Interviewer: The target is the head decoration protein D of bacteriophage lambda, listed here from Chromatiaceae, and the sequence may be only one domain of it. The binder is a nanobody, a single antibody domain. Each chain is numbered straight through from its first residue, not by an antibody scheme.

Target sequence: MTIHVSQTSDAYAPQELVHGNTHMLLAEKVTVASGQTLTAGAILGKGAASKYYTASLNDLAGDPVADGRDDPVGILAHDVDASTADQSALMYTRGDFIEGACAADSSLNAATVKAALRALNIYLIAAE

Starting nanobody, the first baseline: EVQLVESGGGLVQAGGSLRLSCVASGIIIENLTMAWYRQPPGNERDWVADILSDRKDYADSVKGRFTVSRDNAKNTLYLQMNSLEPEDTATYYCWDQERKIWGQGTLVTVSS

Co-folded model of the target and the binder:
């Protein structure tokens, strides 16, 4: 006999990434561009062809790029291996997240990234 | 009509304390992200603190000295400011993040 088990999003919020207030989480499906292996908590920017990258001043070869990927717009919800192909992924667009679990490329100033995300209702909160 | 009305600002000596209030009308603030910002003279508005449910967050410059809180029965947001420094001199604004609404501001002047 199969027992139906339902869970609320609050009860299963990953504490390693989501700080709390799970009722406020919003997410959307995005395309992570090939050439990347990303972990949950990566701060993403939207680059050329509407594909998503770790937010950065630089392209994947390390050269400066001006395609918009330097504007942080979301938090990657799960690990993604896009090393050889584009991958569909879930990106959080609103919520409270553990600051130490999130990172953009080191080319971006962390305080500037945090302030830009706050303007989008994405809050990086210190653990504890 | 949604309004946020700040009060409690004034002139205070360095090391002193003030409590700012922001009374909301036209909305219920209980489950909203509410924030305090401040604008020092001649500068842009800087984030100070925000609150959502029981989560509070603070700018590094005010951690340990300022406390944001909410009284849901009075529909009022508070900012308790202790150990005030001259660098805290600014007009303080209440902010409703969801509706993008500012209050009118209340001036805090901290003299040395």

What does the site look like?

Designer: It is a mixed surface. Target strand residues Tyr123 and Ile125 offer aromatic and greasy surface, with the acidic Asp96 close by. Around them lie the polar loop residues Asn21 and Asn121 and the basic helix residue Arg118. In the starting pose, the binder's CDR2 does much of the work: Leu52 meets Asn21, Arg55 pairs with Asp96, and Asp50 and Asp57 lie against Tyr123 and Ile125. Thr33 in CDR1 also touches Tyr123, framework Trp47 covers Arg118, and Gln97 in CDR3 hydrogen-bonds Asn121. All of this is computed: the poses and the rankings come from a model's judgement of the interface, not from a measurement.

Interviewer: The opening round makes two replacements in the binder, Thr33 to Leu and Asp50 to Tyr. How does the pair fare?

Designer: It is expected to be a far weaker binder, so the baseline stays as it was. Thr33 and Asp50 both sit against the target's Tyr123, and with the new pair the model finds no placement it trusts. Both new side chains are larger, so crowding around Tyr123 is a plausible reason, but the round can't say which replacement does the harm.

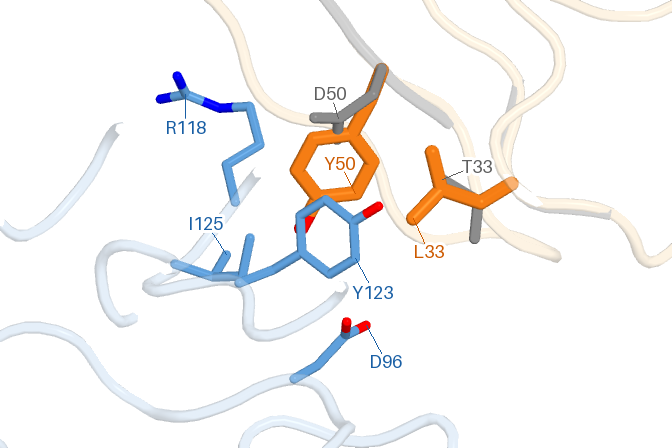
Close-up of Thr33 to Leu and Asp50 to Tyr laid onto the earlier pose, with the old side chains gray, the new ones orange and target residues Asp96, Arg118, Tyr123 and Ile125 blue. Each close-up shows one of several predicted models, with close polar atoms joined by dashes; the text counts only contacts that most of the models share.

Interviewer: Next come two CDR3 replacements, Gln97 to Val and Lys100 to Arg. What happens?

Designer: The predicted effect is negative, and large; neither is kept. Gln97 hydrogen-bonds the target's Asn121 and rests against it, while Lys100 only grazes Ala119 and Asn121. The changed binder has no dependable pose. Valine's side chain can't hydrogen-bond, so losing the link to Asn121 probably matters. Arginine keeps lysine's positive charge, but its part can't be separated here.

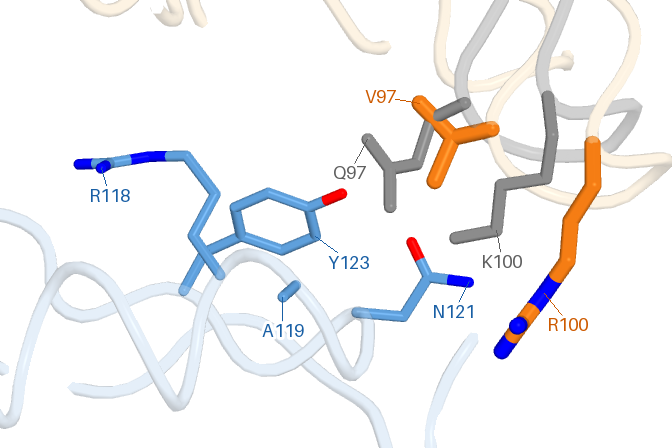
Close-up of Gln97 to Val and Lys100 to Arg, with target residues Arg118, Ala119, Asn121 and Tyr123.

Interviewer: Leu52 to Ile in CDR2 looks like a gentle replacement. Is it?

Designer: Not in the prediction, where it ranks far lower and is dropped. Leu52 lies against the target's Asn21, and its backbone also hydrogen-bonds that residue. With isoleucine the docked arrangement is no longer predicted with confidence. The two side chains are equally greasy and equal in size but branch at different points, so the likely issue is shape.

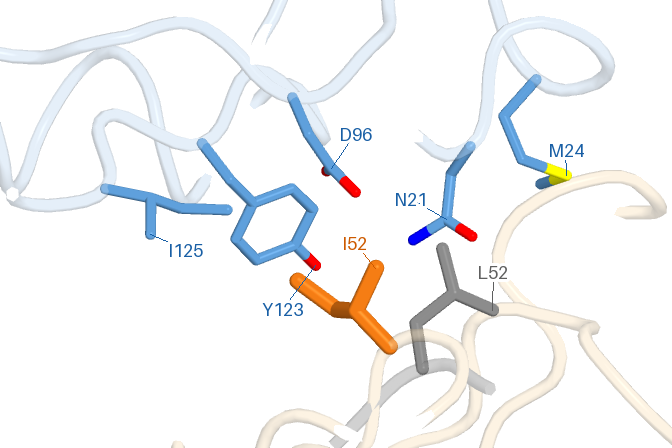
Close-up of Leu52 to Ile, with target residues Asn21, Met24, Asp96, Tyr123 and Ile125.

Interviewer: One position along, what does Ser53 to Gln do?

Designer: This one comes out ahead in the prediction, and Gln53 joins the baseline. Ser53 makes only slight contact with the target's Asn21, whereas Gln53 lies firmly against it. Neighboring Leu52 also gains contact with the target's Met24. A longer polar side chain plausibly suits this spot because it can reach Asn21 and is chemically similar to it.

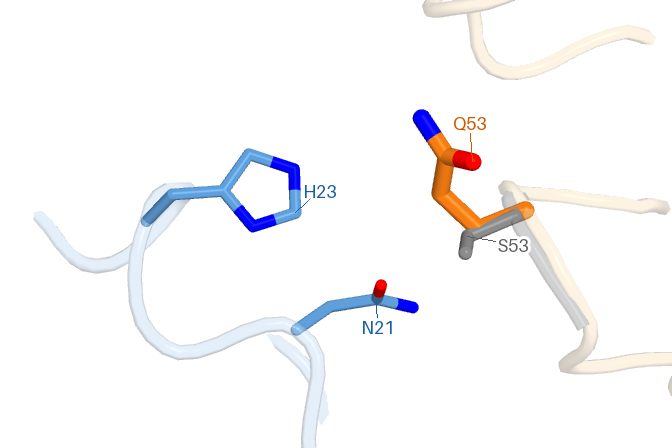
Close-up of Ser53 to Gln, with target residues Asn21 and His23.

Interviewer: With Gln53 in place, Arg55 to Asn is tried in CDR2. Does the baseline change?

Designer: No, predicted affinity is much lower. Arg55 forms a salt bridge with the target's Asp96 and covers Tyr123 and Ile125. Asparagine is shorter and uncharged, so it can't replace that salt bridge, which probably explains why the model loses its grip on the pose.

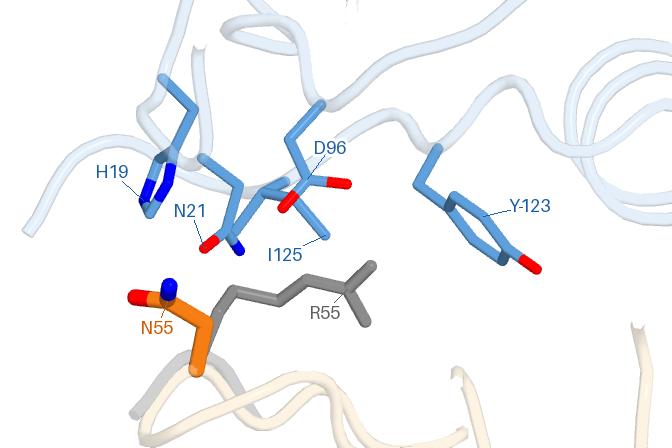
Close-up of Arg55 to Asn laid onto the earlier pose, with target residues His19, Asn21, Asp96, Tyr123 and Ile125.

Interviewer: Now two CDR2 replacements together, Leu52 to Val and Arg55 to Thr?

Designer: They rank far lower as a pair, and the baseline keeps Leu52 and Arg55. Leu52 touches the target's Asn21 and Met24, while Arg55 holds Asp96. No convincing complex is predicted for the double change. Valine is smaller than leucine and threonine has no charge, so contact and salt bridge may both suffer, in proportions this round leaves open.

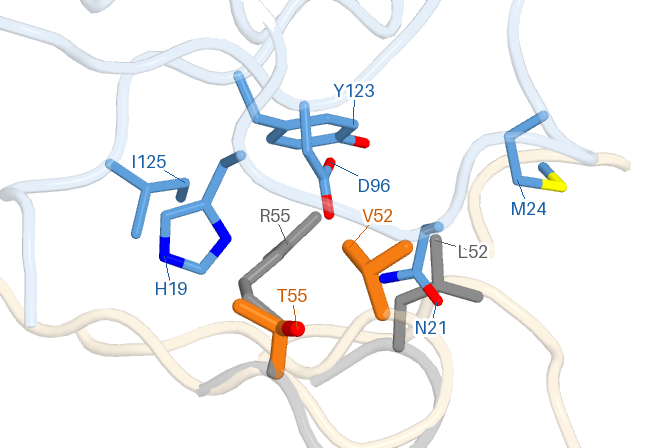
Close-up of Leu52 to Val and Arg55 to Thr laid onto the earlier pose, with target residues His19, Asn21, Met24, Asp96, Tyr123 and Ile125.

Interviewer: Turning to CDR1, what about Glu30 to Lys with Thr33 to Val?

Designer: The pair is expected to be a stronger binder, and both replacements enter the baseline. Residue 30 has no lasting contact with the target before or after. Residue 33 stays against the target's Tyr123, and valine's greasier side chain may suit that aromatic ring. Yet Gln97 loses its packing on Asn121, so the contacts don't fully explain the gain, nor do they show how to divide it between the two.

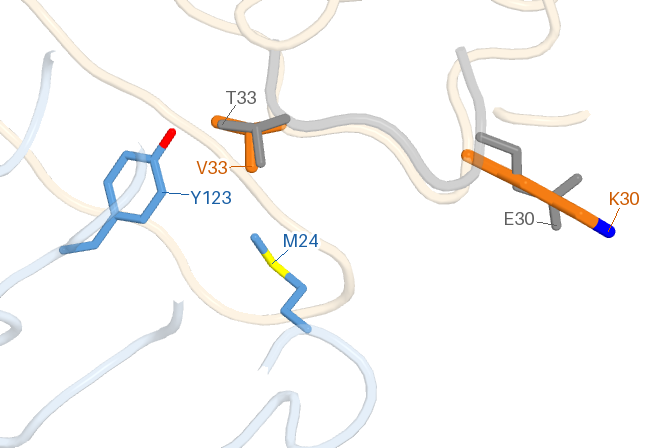
Close-up of Thr33 to Val and Glu30 to Lys, with target residues Met24 and Tyr123.

Interviewer: On that updated baseline, could a charge work at position 52, with Leu52 to Lys?

Designer: The prediction says no: it falls far behind and is not carried forward. Leu52 rests on the target's Asn21 and Met24, and its backbone hydrogen-bonds Asn21. Lysine leaves the model without a credible pose. A likely reason is that a charged side chain is a poor substitute for a greasy one beside Met24.

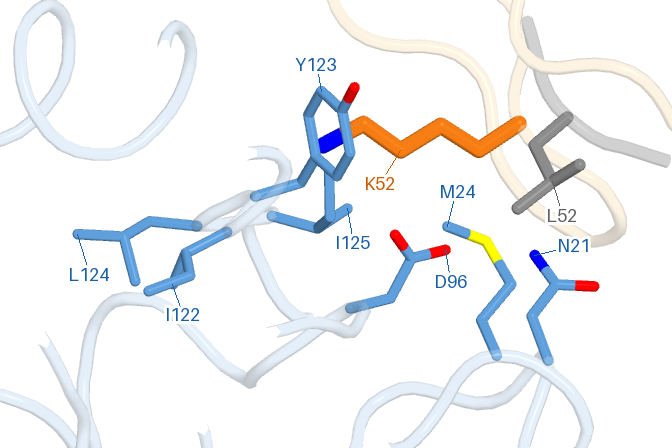
Close-up of Leu52 to Lys laid onto the earlier pose, with target residues Asn21, Met24, Asp96, Ile122, Tyr123, Leu124 and Ile125.

Interviewer: Arg55 to Met keeps a long side chain but drops the charge. Is length enough?

Designer: Apparently not; this is predicted to be a much weaker binder, and Arg55 stays. In the current baseline Arg55 touches the target's His19 as well as Tyr123 and Ile125, and still pairs with Asp96. Methionine could offer greasy contact but no salt bridge, and the binding pose becomes uncertain. That points to the charge as important.

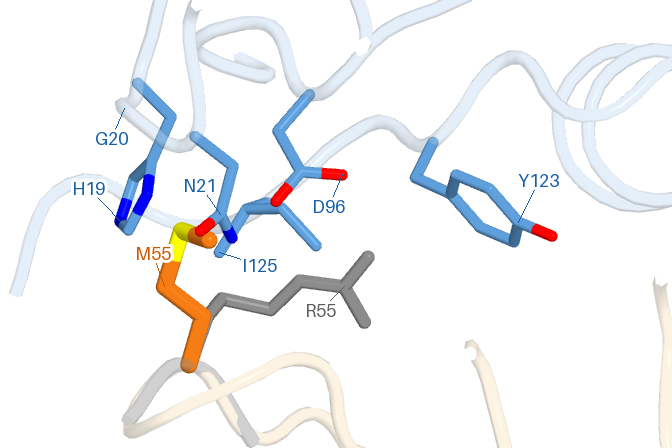
Close-up of Arg55 to Met laid onto the earlier pose, with target residues His19, Gly20, Asn21, Asp96, Tyr123 and Ile125.

Interviewer: Then Arg55 to Lys, which keeps the charge, arrives with Gln53 to Asp. Better?

Designer: No, the predicted effect is strongly negative, and neither replacement is kept. Gln53 lies on the target's Asn21, and Arg55 bridges to Asp96. Aspartate is shorter than glutamine and brings a negative charge, which may fit poorly there. Lysine could in principle still pair with Asp96, so whether it fails by itself remains unknown.

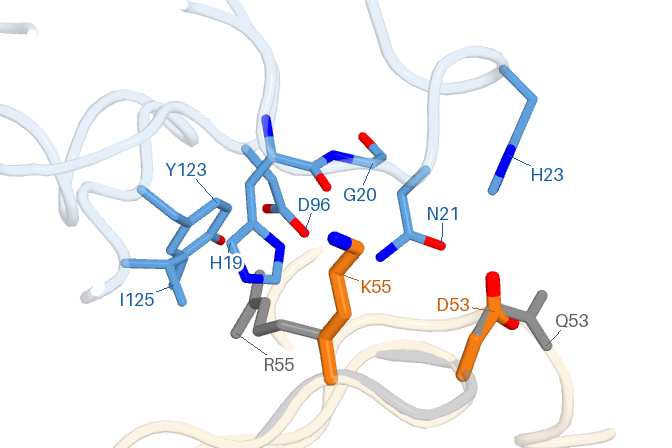
Close-up of Arg55 to Lys and Gln53 to Asp laid onto the earlier pose, with target residues His19, Gly20, Asn21, His23, Asp96, Tyr123 and Ile125.

Interviewer: Back at position 52, how does Leu52 to Pro do?

Designer: It ranks far below the baseline, which is unchanged. Leu52 uses its backbone to hydrogen-bond the target's Asn21 and its side chain to touch Asn21 and Met24. Proline restricts the backbone, so it probably disturbs this stretch, and the model can't place the binder reliably.

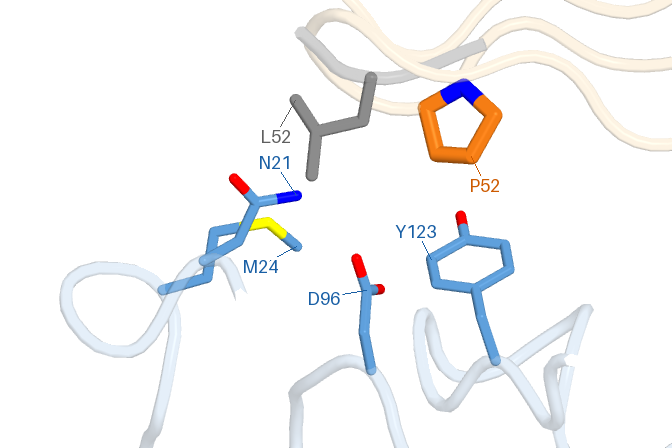
Close-up of Leu52 to Pro, with target residues Asn21, Met24, Asp96 and Tyr123.

Interviewer: And a larger greasy side chain, Leu52 to Phe?

Designer: Predicted affinity drops sharply, so leucine remains. Phenylalanine is greasy enough for the target's Met24, but it is bulkier and flat. The contacts with Met24 and Asn21 are no longer confidently predicted, which suggests that size and shape matter here as well as greasiness.

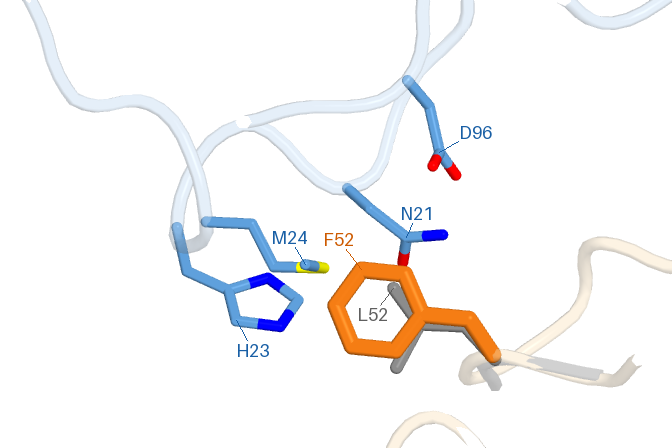
Close-up of Leu52 to Phe laid onto the earlier pose, with target residues Asn21, His23, Met24 and Asp96.

Interviewer: What if position 55 turns purely greasy, with Arg55 to Leu?

Designer: It comes out far behind in the prediction, and the baseline holds. Arg55 covers the target's His19, Tyr123 and Ile125 while pairing with Asp96. Leucine might keep some greasy contact, but it would leave Asp96 without its charged partner, a likely cause of the lost pose.

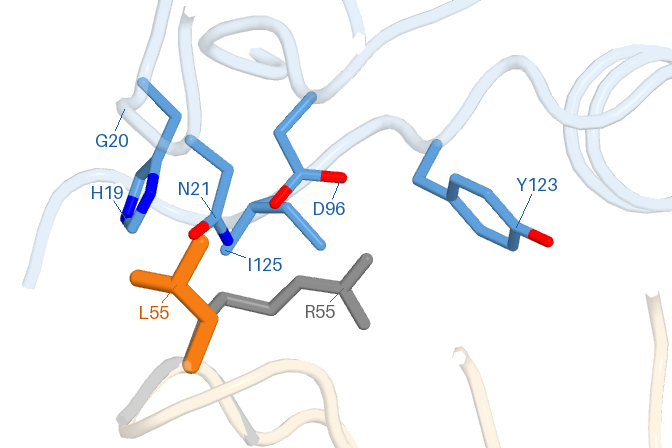
Close-up of Arg55 to Leu laid onto the earlier pose, with target residues His19, Gly20, Asn21, Asp96, Tyr123 and Ile125.

Interviewer: Two replacements again: Asp50 to Leu in CDR2 and Lys100 to Arg in CDR3?

Designer: Together they are expected to bind far more weakly, and neither is adopted. Asp50 now has only light contact with the target's Arg118 and Tyr123, and Lys100 barely reaches Ala119. Leucine removes a negative charge near the basic Arg118, which may hurt. Such light contacts hardly account for so large a fall, though, and the two effects can't be split.

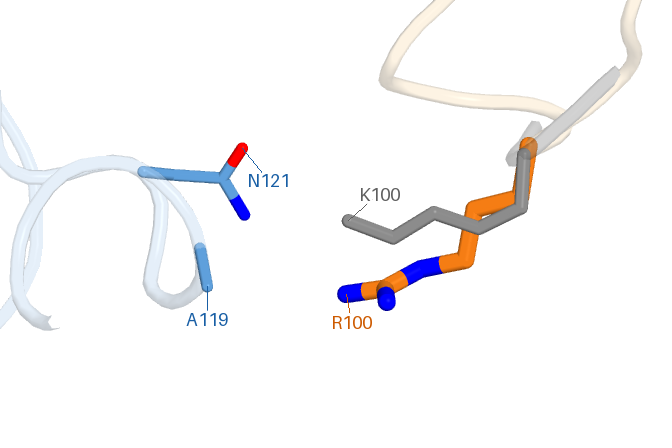
Close-up of the Lys100 to Arg part of this pair laid onto the earlier pose, with target residues Ala119 and Asn121.

Interviewer: Does position 53 tolerate Gln53 to Pro?

Designer: The prediction is heavily against it, and Gln53 stays. Glutamine lies along the target's Asn21. Proline is shorter, nonpolar and rigid, so it probably can't make the same contact and may bend the loop. No firm pose survives.

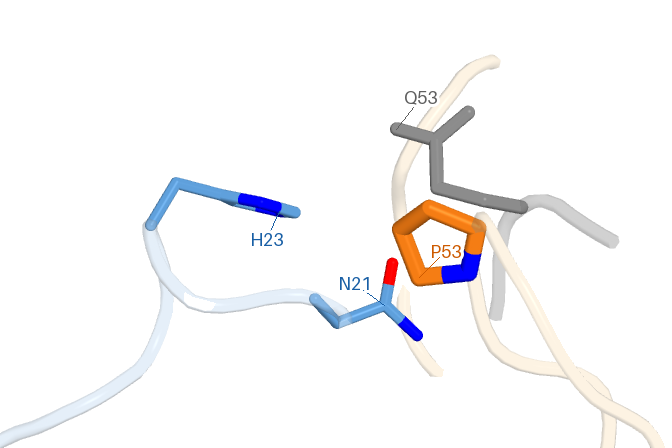
Close-up of Gln53 to Pro laid onto the earlier pose, with target residues Asn21 and His23.

Interviewer: And Arg55 to Ile?

Designer: That ranks far lower too, leaving the baseline intact. Isoleucine is greasy and branched, with no charge to offer the target's Asp96. Losing the salt bridge is again the likeliest reason that the contacts with Asp96, His19, Tyr123 and Ile125 are no longer predicted with confidence.

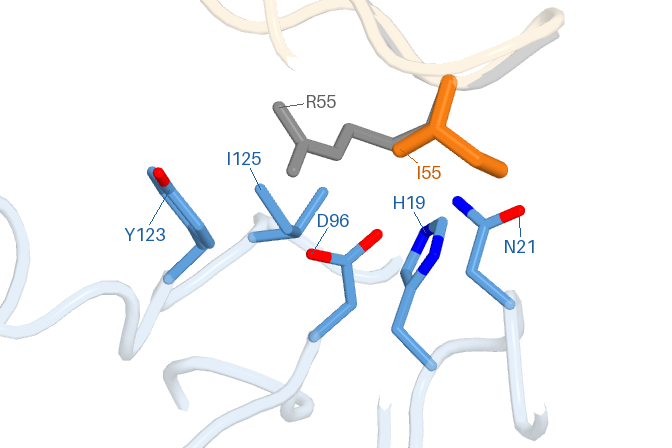
Close-up of Arg55 to Ile laid onto the earlier pose, with target residues His19, Asn21, Asp96, Tyr123 and Ile125.

Interviewer: So which design leads overall?

Designer: The one carrying Ser53 to Gln, Glu30 to Lys and Thr33 to Val. It ranks higher than the start, and its predicted interface is confident.

Best-ranked nanobody: EVQLVESGGGLVQAGGSLRLSCVASGIIIKNLVMAWYRQPPGNERDWVADILQDRKDYADSVKGRFTVSRDNAKNTLYLQMNSLEPEDTATYYCWDQERKIWGQGTLVTVSS

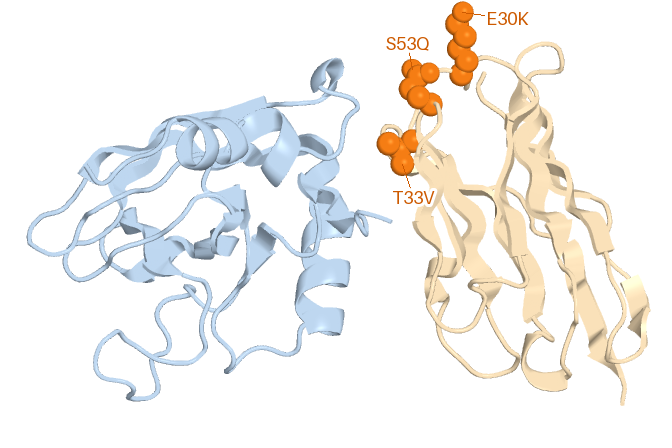
The whole complex, with the target pale blue, the binder pale orange and the side chains that differ from the start, at positions 30, 33 and 53, as orange spheres.

Interviewer: What, then, does this target want from a binder?

Designer: The predictions favor a CDR2-centered interface. At position 55, they favor arginine, which pairs with the target's Asp96 and covers His19, Tyr123 and Ile125. Uncharged substitutes fall far behind; lysine was tried only alongside another change, so it remains an open question. At position 52, they favor leucine against Asn21 and Met24. Isoleucine, lysine, proline and phenylalanine each fail alone, and valine fails in a pair, so greasiness by itself is not enough.

At position 53, a long polar glutamine on Asn21 is favored over serine. Proline is best avoided, and aspartate is doubtful. At position 33, a small side chain against Tyr123 seems to suit: valine appears in a winning pair, leucine in a losing one. Keeping Asp50, Gln97 and Lys100 is the cautious choice, since their replacements failed only in pairs. Gln97 has the clearest role, with predicted hydrogen bonds to Asn121 and the backbone of Arg118.

Trp47 on Arg118, and Asp57 with its salt bridge to Lys114 and contact with Ile125, complete the modelled interface. Neither was varied, so their importance is inferred from contacts alone. Whether any of these designs really binds is still unknown.